Mutating a nanobody against 4a-hydroxytetrahydrobiopterin dehydratase

The target, 4a-hydroxytetrahydrobiopterin dehydratase: MPFTQEEIEAHLEKLEGWELEEGRWIVRKYNFSSFMKGIAFVDEVAAISEAFNHHPFITIDYKTVTLRLTSWDDGGIMAVDIKEAQQYNEAFEKMRSSH

The starting nanobody: QVQLQESGGGLVQPGGSLRLSCAASGSIFSRAMIGWYRQPPGKQREWVATISTRGTTFYADSVKGRFAISRDNAKNTVYLQMNDLKPEDTAVYYCNALGKLLDSWGQGTQVTVSS

In silico complex, binder last:
Amino acid sequence: MPFTQEEIEAHLEKLEGWELEEGRWIVRKYNFSSFMKGIAFVDEVAAISEAFNHHPFITIDYKTVTLRLTSWDDGGIMAVDIKEAQQYNEAFEKMRSSH
Amino acid sequence: QVQLQESGGGLVQPGGSLRLSCAASGSIFSRAMIGWYRQPPGKQREWVATISTRGTTFYADSVKGRFAISRDNAKNTVYLQMNDLKPEDTAVYYCNALGKLLDSWGQGTQVTVSS
Repeated sequence: MPFTQEEIEAHLEKLEGWELEEGRWIVRKYNFSSFMKGIAFVDEVAAISEAFNHHPFITIDYKTVTLRLTSWDDGGIMAVDIKEAQQYNEAFEKMRSSH
Repeated sequence: QVQLQESGGGLVQPGGSLRLSCAASGSIFSRAMIGWYRQPPGKQREWVATISTRGTTFYADSVKGRFAISRDNAKNTVYLQMNDLKPEDTAVYYCNALGKLLDSWGQGTQVTVSS
């Protein structure tokens, strides 16, 4: 059952950097000190998304990686989108701590 | 293929109300999220509201509490009820199917809020 706008906004308060865009998806931009660190992050995103069998839209704009998540076939933003976004945040923080 | 047609626009005084309609044809209406957008004079098109296939509603901050989006699947129609209209709501209003690519926008429906 998809989340309401209010439920999504409540989840997003606890989810650093992710915002609701057009009622269509949740989105976060991740900034990196180098292009290659962004690519390494995209590899981590790929591994996570494959494990979920649920894949974000991934946009790479030089040192910025943008992820967008929604469950269009299920009628909107679902618990899996929130859980997956949390894992992307954890992967990002792990990479930042390693340098 | 989805064809969407907007209607219900007009001239209204500040504080007034209008109800816009987005009538769809084609087989995929029940599987589409429908969004309302608007283009104010001289500005870029901006998002207003979305309704999911299951009726979940989303609103831009500028219209929350004043606008209400709804859908009637039996009539293949999405509505935008606009209350407490303000001059800044003046725009051409468009509806569009979300999720799958839709290359074209319709003609839209003009809403003018003026004294």

The site includes the target's N-terminal stretch (Pro2 to Ile8), the segment from Leu20 to Trp25, and a patch around Trp72 and Gly75. All structures and binding effects here are computed, not measured. Numbering is sequential along each chain, with no antibody scheme. Mutated residues belong to the nanobody, and their contact partners to the target.

The first step changes Arg54 to Phe, Thr57 to Ile and Tyr59 to Arg. Arg54 rests on Pro2, Thr57 grazes Gln5, and Tyr59 hydrogen-bonds to Gln5 through its backbone. What this does to predicted binding is weaken it greatly. No reliable pose emerges to show why.

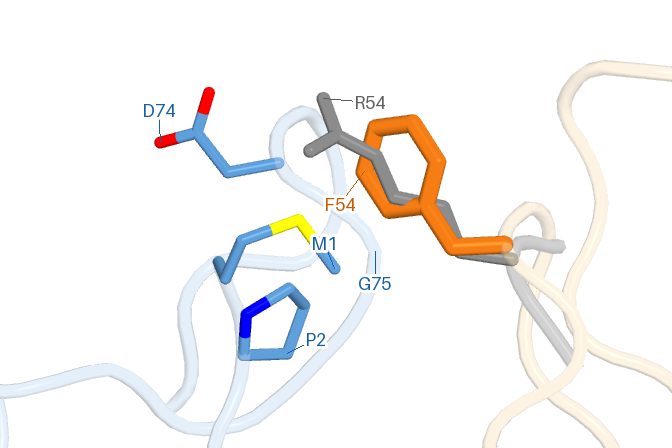
Arg54 to Phe, with the old side chain gray, the new one orange, and target Met1, Pro2, Asp74 and Gly75 blue. These views use one predicted model apiece and draw its polar contacts as dashes; the text follows the consensus of the predictions, so the two can differ.

Next, Arg54 to Val accompanies Phe58 to Leu, replacing a ring that lies against Gln5, Ile8, Leu20 and Gly23. The pair appears to impair modelled binding severely. The pose is uncertain, but losing that broad aromatic contact may contribute.

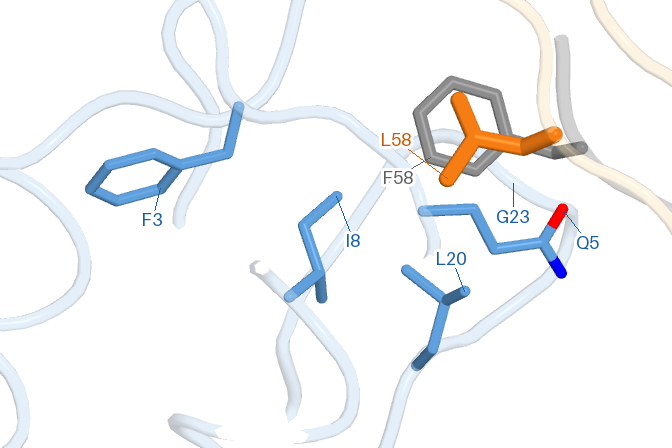
Phe58 to Leu beside target Gln5, Ile8, Leu20 and Gly23.

Met33 to Ile, Phe58 to Pro and Tyr59 to Arg alter a Trp72 contact and two Gln5 contacts. This binder is predicted to bind far more weakly than the baseline, still the starting design. It cannot be placed reliably; proline may distort the backbone as well as remove the ring.

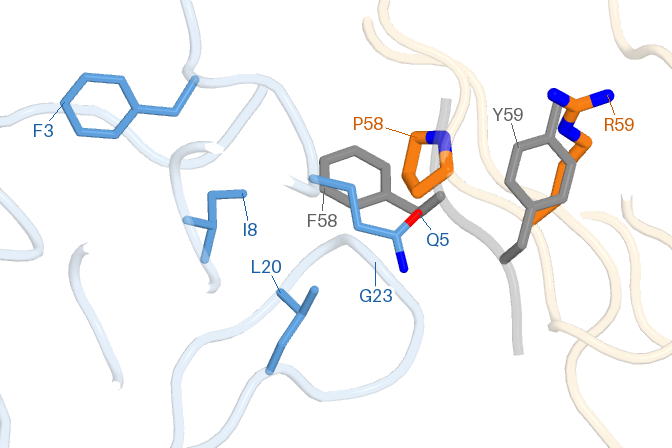
Phe58 to Pro and Tyr59 to Arg near target Gln5, Ile8 and Leu20.

Now take Ser52 to Gln, Arg54 to Gly and Leu102 to Ile. Ser52 hydrogen-bonds to the Gly75 backbone, Arg54 meets Pro2, and Leu102 has no lasting contact. The set seems to help predicted binding greatly and becomes the baseline. Gln52 bonds to the Gly23 and Ile77 backbones and touches Gly76, while Gly54 bonds backbone to backbone with Gly75. Nanobody Met33 also gains Arg24 and Thr70. Glutamine's reach and glycine's flexibility probably suit this exposed target backbone, though neither is tested alone.

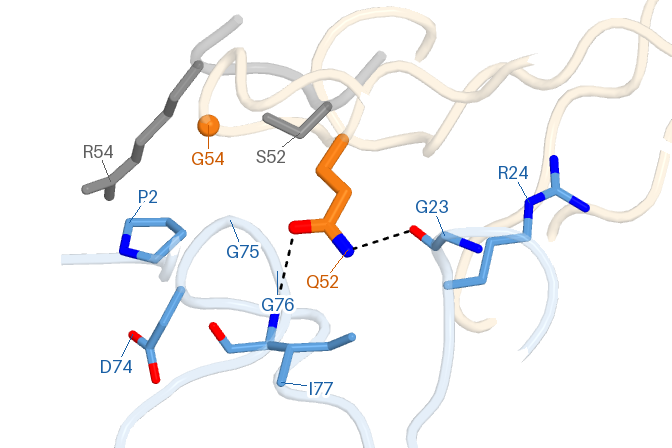
Ser52 to Gln and Arg54 to Gly with target Gly23, Gly75, Gly76 and Ile77.

In CDR3, Leu98 to Asn comes with Gly99 to Asn. Leu98 sits against Arg24, Trp25 and Trp72, while Gly99 only brushes Trp72. What the pair does to computed binding is strengthen it, so both are kept. Asn98 retains only Arg24, but Asn99 now leans on Trp72, which may outweigh the loss.

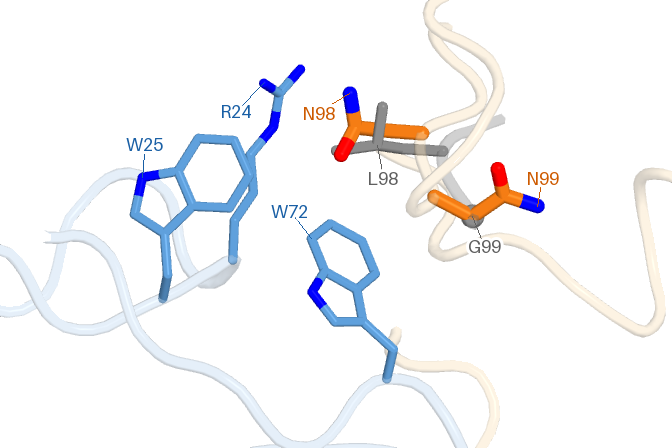
Leu98 to Asn and Gly99 to Asn with target Arg24, Trp25 and Trp72.

Thr53 to Val and Phe58 to Leu replace a residue skimming Trp72 and Gly75, and the ring beside Ile8. They appear to impair predicted binding. Val53 meets Gly75, but Leu58 misses Ile8, suggesting that leucine underfills this patch.

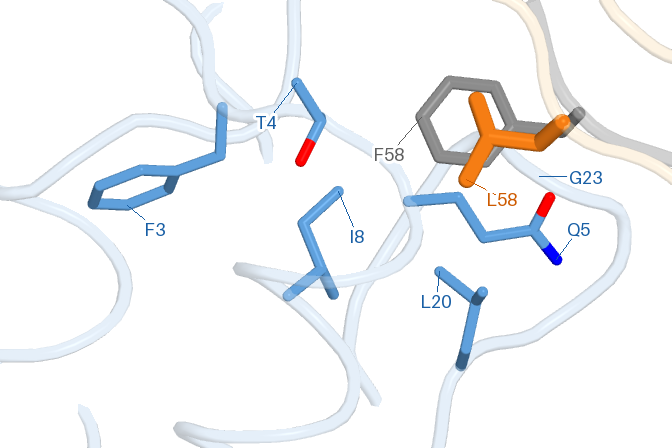
Phe58 to Leu among target Gln5, Ile8, Leu20 and Gly23.

The next step is Ala32 to Ile, Gly54 to Arg and Asn98 to Leu. Ala32 has no stable partner, Gly54 bonds to Gly75, and Asn98 touches Arg24. This binder is expected to bind more weakly than the baseline. Leu98 regains both tryptophans and Ile32 stays unengaged. Arg54 loses the backbone bond, a plausible cause.

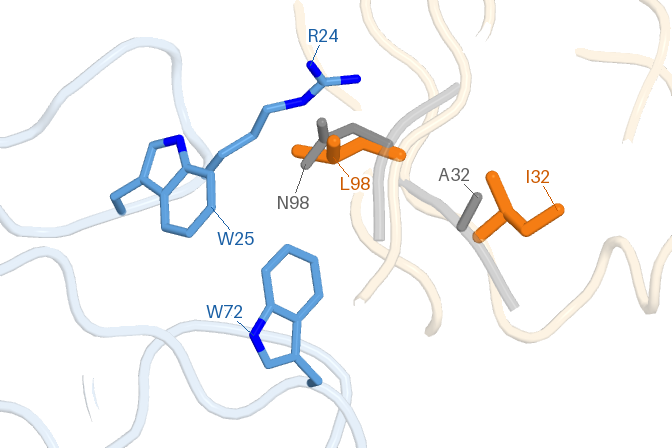
Asn98 to Leu and Ala32 to Ile with target Arg24, Trp25 and Trp72.

Met33 to Phe and Asn98 to Ala change two neighbours of target Arg24, while Phe58 to Ser removes the ring beside Leu20. Together they seem to hurt modelled binding badly. Phe33 adds Gly75 and Gly76, and Ala98 shifts to Trp72, but Ser58 keeps only Gln5. Uncovering hydrophobic Ile8 and Leu20 is probably costly.

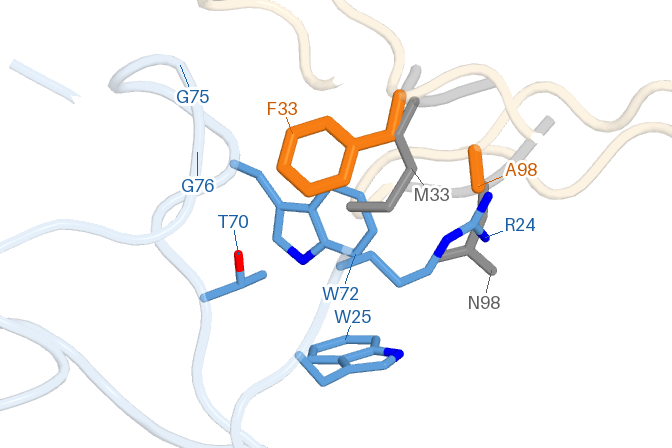
Met33 to Phe and Asn98 to Ala near target Arg24, Trp72, Gly75 and Gly76.

Then come Met33 to Glu, Thr50 to Leu and Asn96 to Tyr. Met33 touches Arg24 and Trp72, Thr50 hydrogen-bonds to the Glu22 backbone, and Asn96 to Arg24. Their effect on predicted binding is to weaken it sharply. There is no dependable pose, but bulky replacements for small polar residues could crowd the interface.

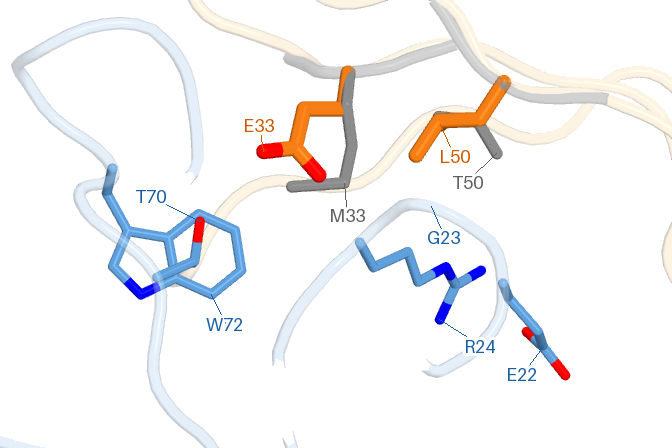
Met33 to Glu and Thr50 to Leu, overlaid on the earlier pose, with target Glu22, Arg24 and Trp72.

Met33 to Phe, Ile34 to Met and Asn98 to Leu change two Arg24 contacts and, at 34, a residue with no regular partner. They appear to improve computed binding, and all three join the baseline. Phe33 spans Arg24, Thr70, Trp72 and Gly75, Leu98 recovers Trp25 and Trp72, and Met34 remains unengaged. Fuller nonpolar coverage around Trp72 is the likely shared benefit.

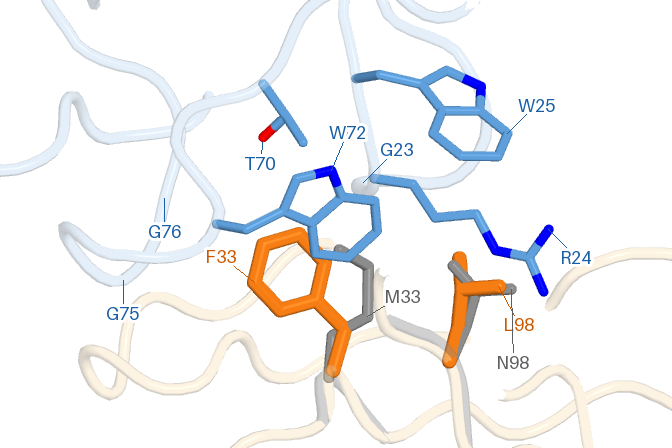
Met33 to Phe and Asn98 to Leu with target Arg24, Trp25, Thr70 and Trp72.

Next are Thr50 to Ala, Gly54 to Tyr and Lys100 to Leu. The first two positions bond to the Glu22 and Gly75 backbones, and Lys100 touches Trp72 and salt-bridges Asp73. This binder is predicted to bind far more weakly than the baseline. Tyr54 meets Asp74 and Leu100 reaches target Phe57, which apparently cannot repay the loss of all three polar links.

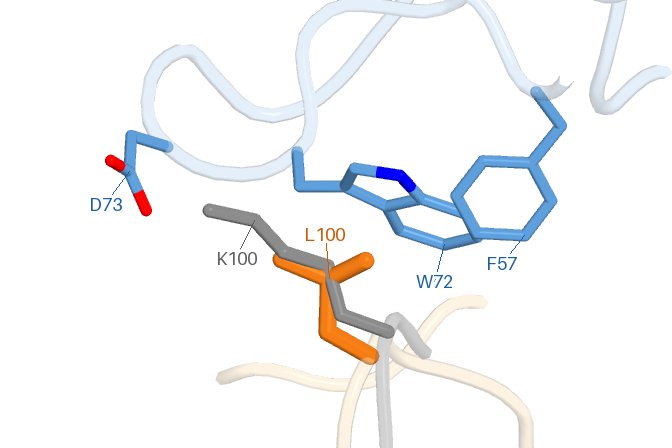
Lys100 to Leu beside target Phe57, Trp72 and Asp73.

Gln52 to Gly, Thr56 to Ile and Asn99 to Ser follow. Gln52 bonds to Gly23, Thr56 skims Pro2 to Thr4, and Asn99 contacts Trp72. The set seems to hurt predicted binding. All three new residues make only glancing contact, and nanobody Gly54 and Lys100 lose their polar links, perhaps because the loops are less well braced.

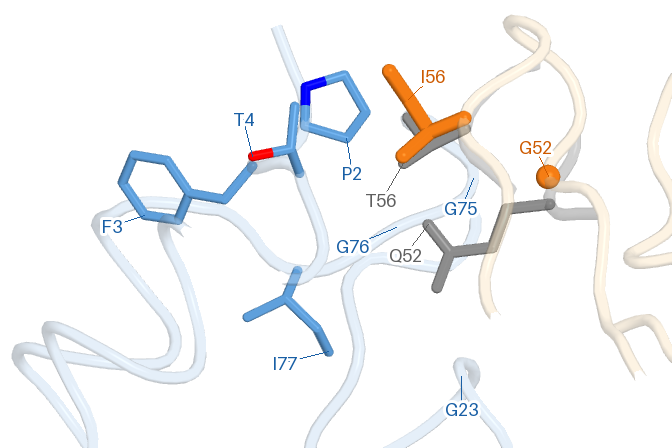
Gln52 to Gly and Thr56 to Ile near target Pro2, Phe3, Gly23 and Gly75.

Gln52 to Gly, Gly54 to Arg and Asp103 to Asn replace the partners of Gly23 and Gly75 and a faint Arg24 contact. What they do to modelled binding is weaken it. Arg54 reaches Met1 and Pro2 and bonds to the Asp74 backbone, seemingly a poor trade for the Gly23 and Gly75 bonds.

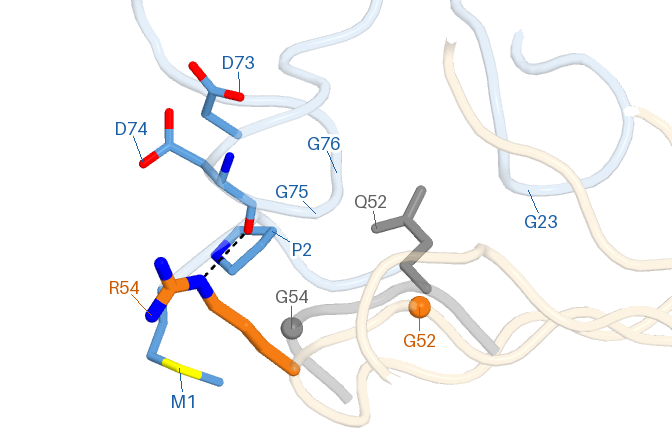
Gly54 to Arg and Gln52 to Gly with target Met1, Pro2, Gly23 and Asp74.

Thr57 to His and Leu98 to Lys change a light Gln5 contact and the residue against Arg24, Trp25 and Trp72. They appear to impair predicted binding. Both keep the same partners, so the contacts do not explain it, though a positive charge beside Arg24 may be unfavourable.

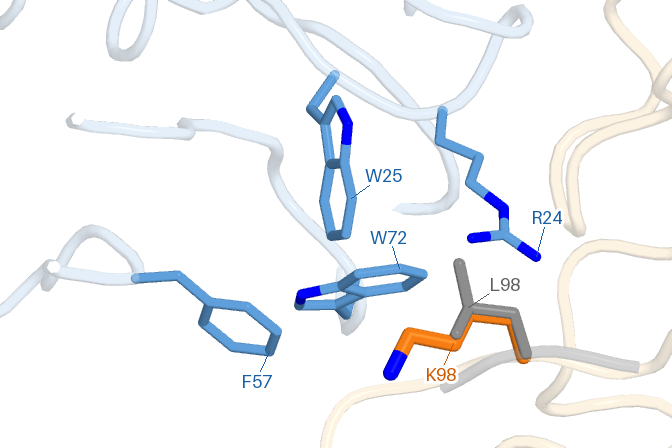
Leu98 to Lys with target Arg24, Trp25, Phe57 and Trp72.

Another step combines Gln52 to Gly, Thr56 to Ile and Asp103 to Asn, altering the Gly23 partner and two marginal contacts. This binder is computed to bind more weakly than the baseline. The links to Gly23, Gly75 and Asp73 disappear even with nanobody Asn99 intact. Losing Gln52 is the likeliest cause, although it is not isolated.

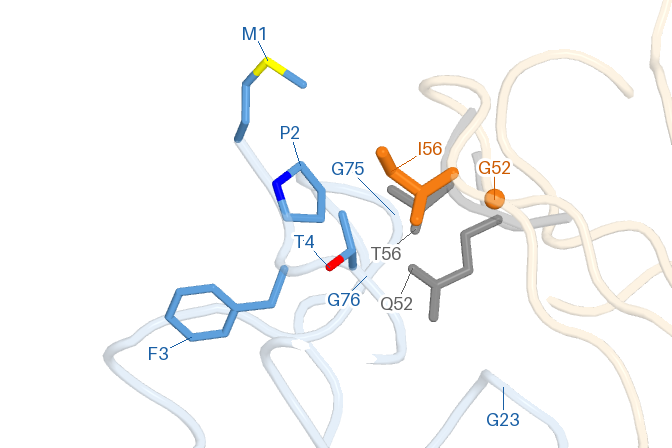
Gln52 to Gly and Thr56 to Ile beside target Met1, Pro2, Gly23 and Gly75.

Gly54 to Asn and Asn96 to Glu replace hydrogen-bond partners of Gly75 and Arg24. The pair seems to hurt predicted binding. Asn54 keeps the backbone bond and adds another, and Glu96 salt-bridges Arg24, so the contacts offer no explanation. Loop strain or the cost of burying a charge might be responsible.

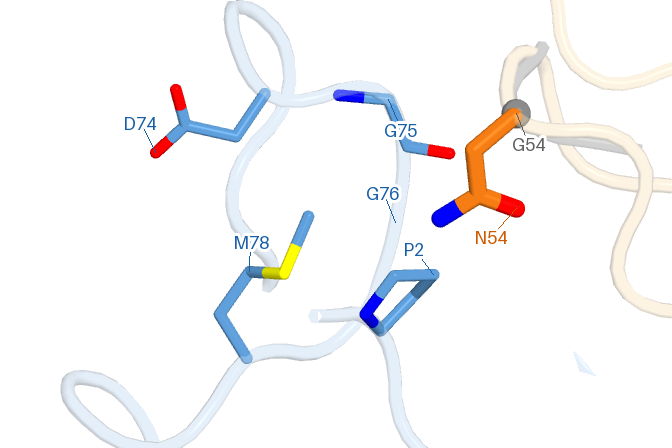
Gly54 to Asn near target Pro2, Asp74, Gly75 and Gly76.

The best design carries Met33 to Phe, Ile34 to Met, Ser52 to Gln, Arg54 to Gly, Gly99 to Asn and Leu102 to Ile, with Leu98 restored. Its interface is modelled with confidence, and its predicted binding is far better than at the start.

Its sequence: QVQLQESGGGLVQPGGSLRLSCAASGSIFSRAFMGWYRQPPGKQREWVATIQTGGTTFYADSVKGRFAISRDNAKNTVYLQMNDLKPEDTAVYYCNALNKLIDSWGQGTQVTVSS

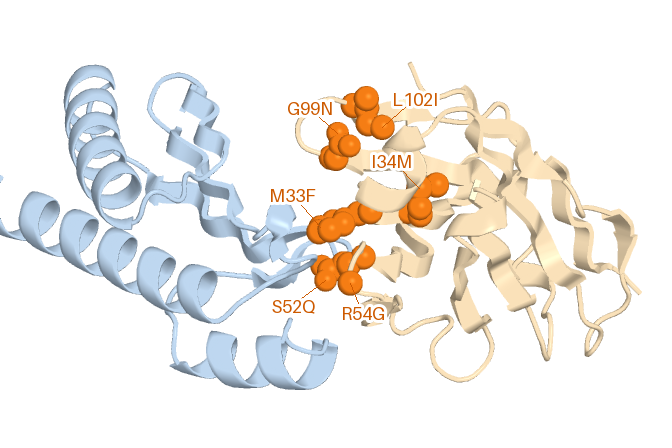
The final complex, with the target pale blue, the nanobody pale orange, and side chains that differ from the start as orange spheres.

For this target, the predictions favor nonpolar cover in two places: nanobody Phe58 over target Ile8 and Leu20, and Phe33 with Leu98 around target Arg24 and Trp72, flanked by Asn99. They favor a long polar side chain at nanobody position 52 and glycine at 54, both bonding to target backbone. The best model also keeps hydrogen bonds from nanobody Tyr37, Trp47, Thr50 and Asn96 to target Glu22 or Arg24, and a positive charge at 100 facing target Asp73.

They disfavor shrinking Phe58 or Gln52, enlarging Gly54, putting charge at 96 or 98, and swapping polar links for hydrophobic contact. Since every step changes several residues, each single-position preference remains an inference.